Mutating an antibody Fv against a Sphingomonadales acyl-CoA thioesterase

The target was an acyl-CoA thioesterase from Sphingomonadales: MADSFRMALNPAPEDIDENGHVNNIVYVKWLQDVATSHWAAIAPAEAQARYLWVISRQEIDYRAPSFAGETLQAETWAENPKGARFDRYTRITGPDGSLRVQAKTTWVIMDRELKRPARLRPELIALFLKS

The starting Fv, numbered sequentially along each chain, was: VH: EVQLVESGGGVVQPGGSLRLSCAASGFTVSNSSMHWVRQAPGKGLEWVSVIYANGVGPYYADSVKGRFSISRDDSKNSLYLQMNSLRTEDTALYYCAKTEQLTVPTQKSTAFAMGVWGQGTTVTVSS VL: QSVLTQPPSASGTPGQRVTISCSGSSSNIIAIFINWYQQLPGTAPKLLIYSNDYRPSGVPDRFSGSKSGTSASLAISGLQSEDEADYYCAALGDDNKWVFGGGTKLTVL

Predicted structure:
Amino acid sequence: MADSFRMALNPAPEDIDENGHVNNIVYVKWLQDVATSHWAAIAPAEAQARYLWVISRQEIDYRAPSFAGETLQAETWAENPKGARFDRYTRITGPDGSLRVQAKTTWVIMDRELKRPARLRPELIALFLKS
Amino acid sequence: EVQLVESGGGVVQPGGSLRLSCAASGFTVSNSSMHWVRQAPGKGLEWVSVIYANGVGPYYADSVKGRFSISRDDSKNSLYLQMNSLRTEDTALYYCAKTEQLTVPTQKSTAFAMGVWGQGTTVTVSS
Amino acid sequence: QSVLTQPPSASGTPGQRVTISCSGSSSNIIAIFINWYQQLPGTAPKLLIYSNDYRPSGVPDRFSGSKSGTSASLAISGLQSEDEADYYCAALGDDNKWVFGGGTKLTVL
């Protein structure tokens, strides 16, 4: 069973477009921030030193706008490891409980030294799937 | 004390209209996400509609979309459901419900669920 | 549209453990966070479990929730006659709409 990671997101004034809504580009940044924060929280120092993650595909659904002054909550988890690939799901909800954005991001683990995709070993997979 | 009291149910012919009210106390309706949920006699719960805070939505079940309209009136701290073009399958007990923010202690975060319910008001659509 | 499937009935004897399942479609990301409601005869639903396995204050610890793959479960240990009720799973869909399962009538024999 995948463990979820949760993180607050607070729009800054520069994140807001002329319509008073959080700009779509900001969500792309937040999706990466949430993923990197999750990795930083669960991975041992040696894994963080050896590996990095790159995106191969991202699917984003914009379900409702977000506004200045709101504190949003991101919840993210990873599933379906295969080779060097891991699927990451993220939901961003507002303080009213409504869904603002959902995403599926396919990440590829890379060996920093060899500059090539690495194989997801069972111990790396277990970091994301512990309860 | 948070309470929800529904009213406005009754007997109406198919094609008719009816407006349900839900009076709220102990909280401000405009700051909360509010729902209508119905239950036909002897049947299960069916979610009908939600109005979220901050202008998100409203949203409707497909079975009622285009016929029902959810709204609120801040001056009366009340939620409404306008039901038009009523059908016999709309016969049900209609509940008003409020979304609660609930603590997820292990992650210092929040979950959401319909945690406060009224007792319901009965709508009967029959010829 | 999101669909949550429950068995229409379940039964047990006092003291037993009973489980009630709730399953969504295999592609349903939203079904990953399930709430459970208890509805005693003639009363409004009461929130029993939220976010798969957390209990609100006042719910006895003999009620528990779990999730495995695409299926969620409500478990009732130490079954009592007062547990005879209808039980519903619920989730927020990816379209900001909510969905209830069809409900499970629990009979205590």

All structures and effects on binding described here were computed, not measured.

The first candidate was VH Q107T + VL N96W. In CDR-H3, Gln107 hydrogen-bonded to the backbone of target Ser4 and lay against Arg6. In CDR-L3, Asn96 rested on target Ser98 and Leu99 and hydrogen-bonded to the Leu99 backbone. The pair was predicted to underperform the starting design by a wide margin. No reliable pose emerged, so any explanation is tentative, but tryptophan may be too bulky for a site where a small amide met the backbone.

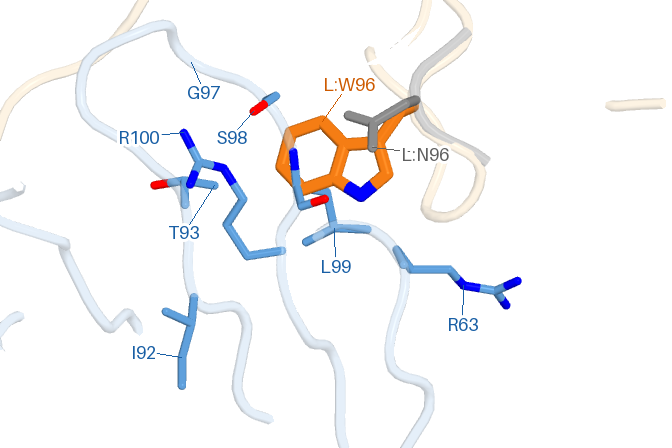
VL N96W laid onto the starting pose near target Ser98 and Leu99, with the old side chain gray, the new one orange and target residues blue. Throughout, dashed lines are the polar contacts of just the one model drawn; the description keeps to bonds found in a majority of the models.

VH S109Y replaced a CDR-H3 serine that sat against target Arg6. Its predicted affinity exceeded that of the starting design, and it became the current lead. The tyrosine contacted both Arg6 and Gln73, although VH Val104 lost Arg6 and VH Gln107 lost its bond to Ser4. The ring probably covered these long strand side chains better than serine could.

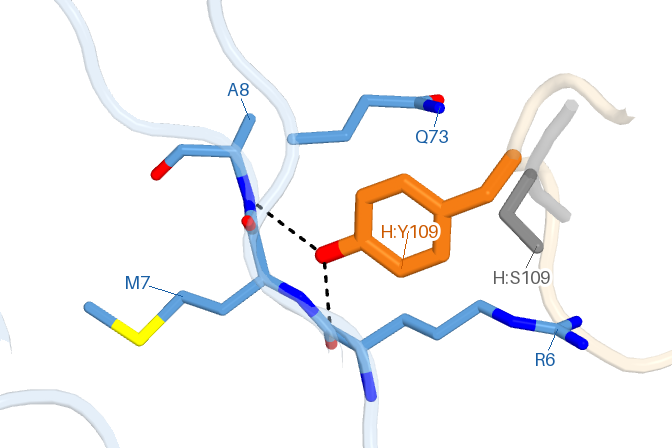
VH S109Y with target Arg6 and Gln73.

In VH Y59I + VL I30K, the CDR-H2 tyrosine had only grazed target Arg63 and Ala64, and the CDR-L1 isoleucine had no consistent target contact. This candidate was expected to grip far more loosely than the current lead. It could not be placed with confidence, and the sparse original contacts do not explain the loss.

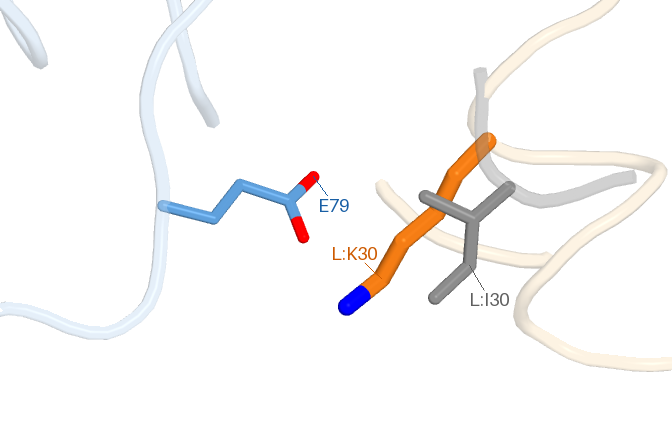
VL I30K with target Glu79.

VL I32V shortened a CDR-L1 residue that, in the current lead, just brushed target Arg91. It roughly matched the current lead in the prediction and was not kept. Valine settled against Arg91, suggesting that either branched side chain could serve here.

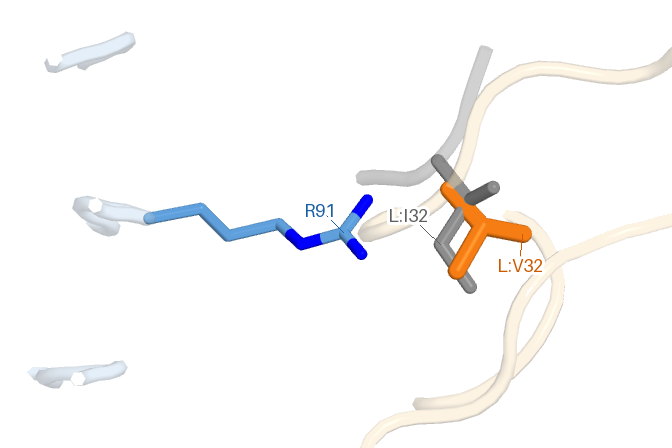
VL I32V with target Arg91.

VH T103Y changed a CDR-H3 threonine with no lasting contact with the target. The computed affinity about equalled that of the current lead, which stayed in place. Tyrosine found no steady partner either, so its extra surface presumably went unused.

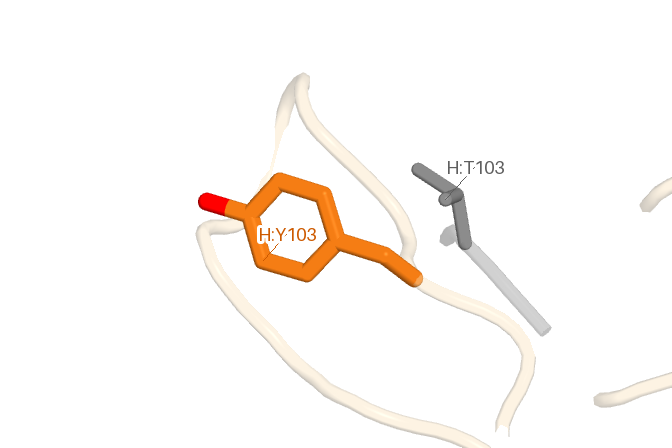
VH T103Y, with no target residue near enough to draw.

Next came VH T99M + VL F33H. Thr99 in CDR-H3 had no regular target contact, while Phe33 in CDR-L1 lay against target Arg6 and Glu75. With both mutations, the Fv was predicted to hold the target more tightly, and it became the current lead. His33 hydrogen-bonded to Glu75, Met99 lightly touched target Asp96 and Gly97, and VH Tyr52 gained contact with Gly97. A ring that can donate a hydrogen bond plausibly suits a carboxylate better than phenylalanine does, though neither mutation was tried alone.

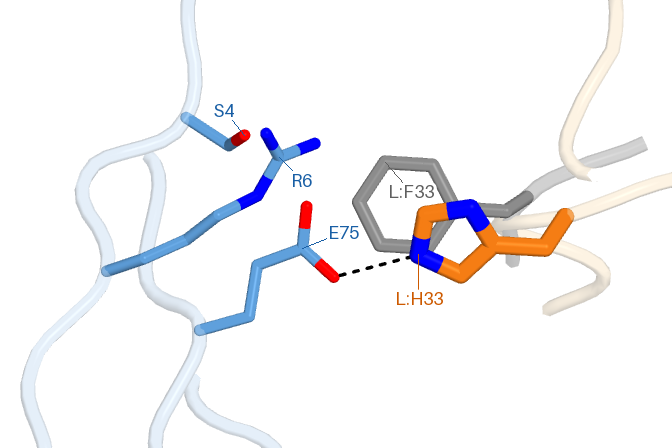
VL F33H with target Ser4, Arg6 and Glu75.

VH F112I + VL D94E altered both CDR3 loops. Phe112 covered target Pro95, Asp96 and Gly97. Asp94 formed a salt bridge and a backbone hydrogen bond with target Arg63 and rested against Gln102. The pair underperformed the current lead in the model. Glu94 kept both links to Arg63 and hydrogen-bonded to Gln102, but Ile112 reached only Gly97. Losing the broad ring over that loop seems the likelier cause.

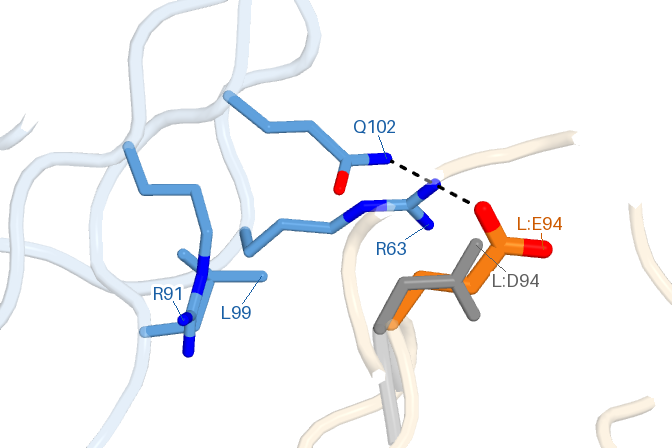
VL D94E with target Arg63 and Gln102.

VH Y52L replaced the CDR-H2 ring lying along target Asp96, Gly97 and Ser98. Its predicted affinity was about level with the current lead's, and it was not adopted. Leucine retained Asp96 and Ser98, while VH Val56 traded target Ser98 for Phe67. A sizeable nonpolar side chain apparently did most of the tyrosine's job.

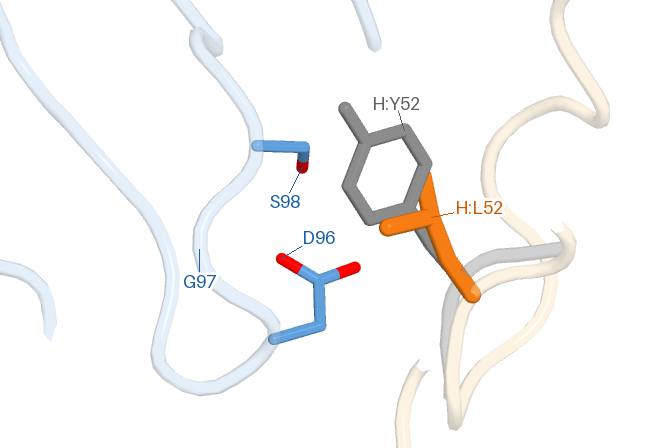
VH Y52L with target Asp96, Gly97 and Ser98.

In VH N54E + VH F112Y, the CDR-H2 asparagine had hydrogen-bonded to target Glu70 and, through the backbone, to Asp96, while Phe112 covered Pro95 through Gly97. The candidate was expected to grip about as tightly as the current lead, which was retained. Tyr112 preserved the packing and added hydrogen bonds to the backbone of target Gly94 and Pro95. Glu54 kept the backbone bond and touched Pro95, but brought a negative charge close to Glu70. A gain and a penalty may have cancelled, or both changes may have mattered little.

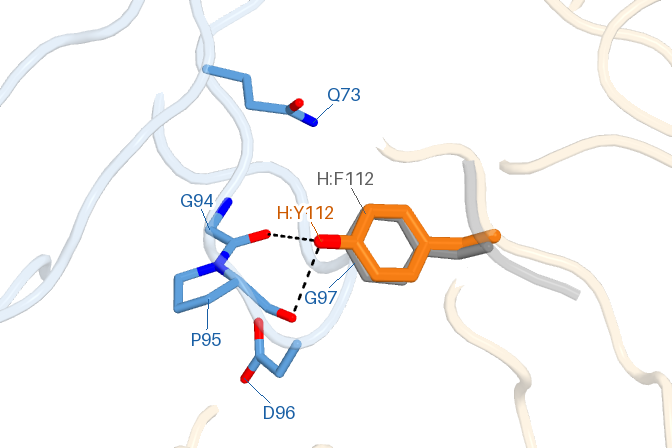
VH F112Y with target Gly94, Pro95, Asp96 and Gly97.

VH Y59L + VL D94M changed the tyrosine that skimmed target Arg63 and Ala64 and the aspartate that paired with Arg63. It fell far short of the current lead in the prediction. Met94 kept the backbone bond and the Gln102 contact but could not form the salt bridge, and Leu59 had no stable contact. The lost charge pair is a natural explanation. However, both candidates that replaced Tyr59 fared very poorly, so that ring may matter more than its contacts suggest.

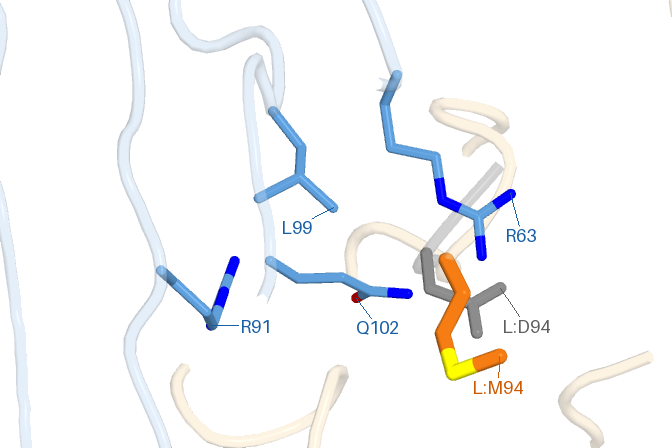
VL D94M with target Arg63 and Gln102.

VL A31I + VL I32V changed neighbours in CDR-L1. Ala31 had no persistent target contact, and Ile32 now lay against target Trp77 and Arg91. The predicted affinity exceeded that of the current lead, and both mutations were carried forward. Val32 kept the same partners and Ile31 gained none, so the contacts do not explain the improvement. Since I32V alone had been neutral in an earlier background, Ile31 or the combination may have helped shape the loop.

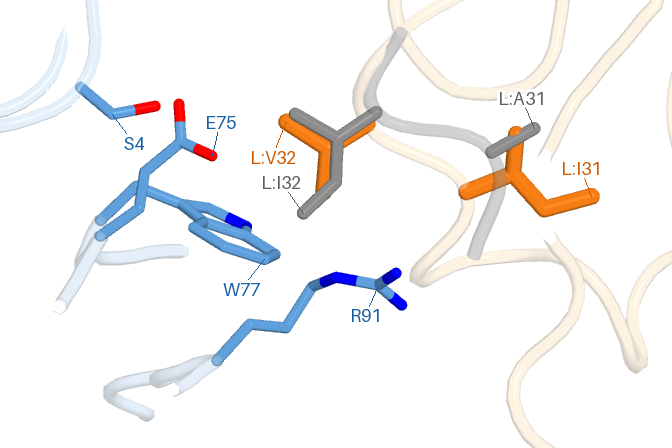
VL A31I + VL I32V with target Glu75, Trp77 and Arg91.

VH T103Y was then tried in this new background, where Thr103 still did not engage the target. The modelled grip was about the same as the current lead's, and the mutation was left out. VH Gln107 picked up a hydrogen bond to target Arg6, but the tyrosine itself again made no steady contact.

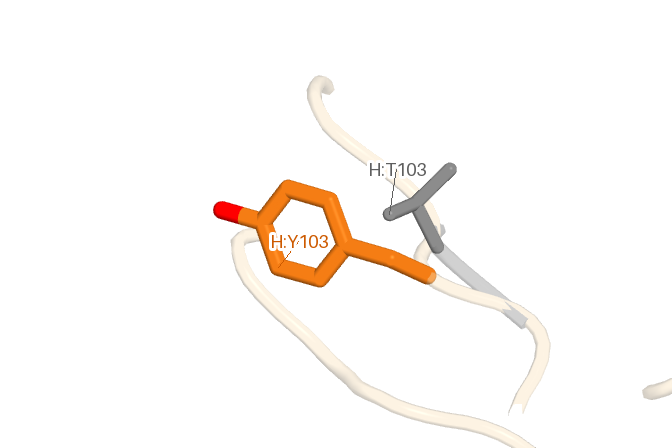
VH T103Y in the updated Fv, with no target residue close enough to show.

In VH Y52D + VL I29L, Tyr52 had lain along target Asp96 through Ser98, and Ile29 in CDR-L1 had made a glancing contact with target Glu79. The pair was predicted to underperform the current lead badly. Asp52 touched only Asp96, placing like charges together, VH Val56 lost target Ser98 and Arg100, and Leu29 had no steady contact. Given that leucine was tolerated at VH position 52, repulsion and reduced packing there probably contributed, although I29L cannot be excluded.

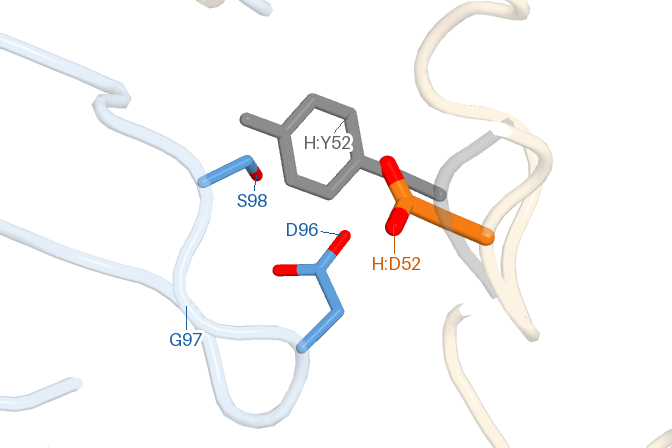
VH Y52D with target Asp96, Gly97 and Ser98.

VH S33M + VH N54F replaced two small polar residues. Ser33 in CDR-H1 hydrogen-bonded to the backbone of target Asp96, and Asn54 bonded to both Glu70 and Asp96. The computed affinity trailed far behind that of the current lead. Met33 merely rested on Asp96, Phe54 just grazed target Phe67, and VH Tyr52 and Val56 also lost contacts. Bulky nonpolar groups probably could not replace the hydrogen bonds on this acidic patch.

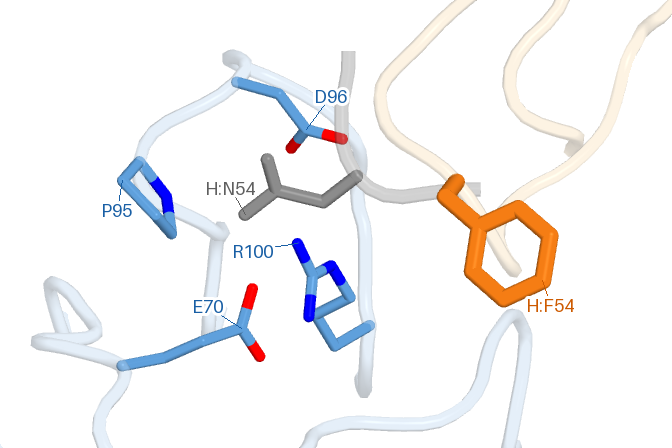
VH N54F with target Glu70, Pro95, Asp96 and Arg100.

The best design overall carried VH T99M + VH S109Y + VL A31I + VL I32V + VL F33H. It had a confidently modelled interface and was predicted to bind far better than the starting Fv. Its sequence was: VH: EVQLVESGGGVVQPGGSLRLSCAASGFTVSNSSMHWVRQAPGKGLEWVSVIYANGVGPYYADSVKGRFSISRDDSKNSLYLQMNSLRTEDTALYYCAKMEQLTVPTQKYTAFAMGVWGQGTTVTVSS VL: QSVLTQPPSASGTPGQRVTISCSGSSSNIIIVHINWYQQLPGTAPKLLIYSNDYRPSGVPDRFSGSKSGTSASLAISGLQSEDEADYYCAALGDDNKWVFGGGTKLTVL

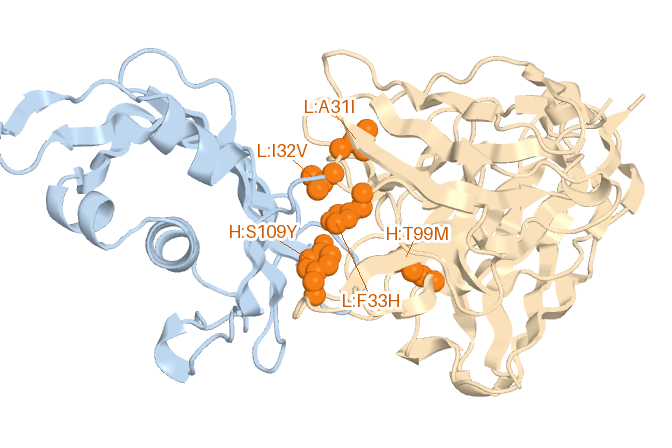
The final complex, with the target pale blue, the Fv pale orange and the side chains that differ from the start as orange spheres.

Taken together, the predictions favored a binder that enclosed the target's Pro95 to Leu99 loop. They favored an aromatic ring at VH 112, tyrosine or leucine at VH 52, and small polar residues, VH Ser33 and Asn54 and VL Asn96, for hydrogen bonding. VH Gln101 added a bond to the Pro95 backbone. Beside that loop, target Arg63 appeared to want an acidic partner at VL 94.

On the strands, the predictions favored tyrosine at VH 109 over target Arg6 and Gln73, histidine at VL 33 facing Glu75, and a branched nonpolar residue at VL 32 against Trp77 and Arg91. VL Ile30, which in the final model contacted target Tyr89, Arg91 and Gln102, looked worth keeping, as did VH Tyr59. The predictions argued against an acid at VH 52, bulky replacements for the small hydrogen-bonding residues, and removal of the Arg63 salt bridge, though each of those warnings came from paired mutations. Adding a ring at VH 103, away from the target, brought no predicted benefit.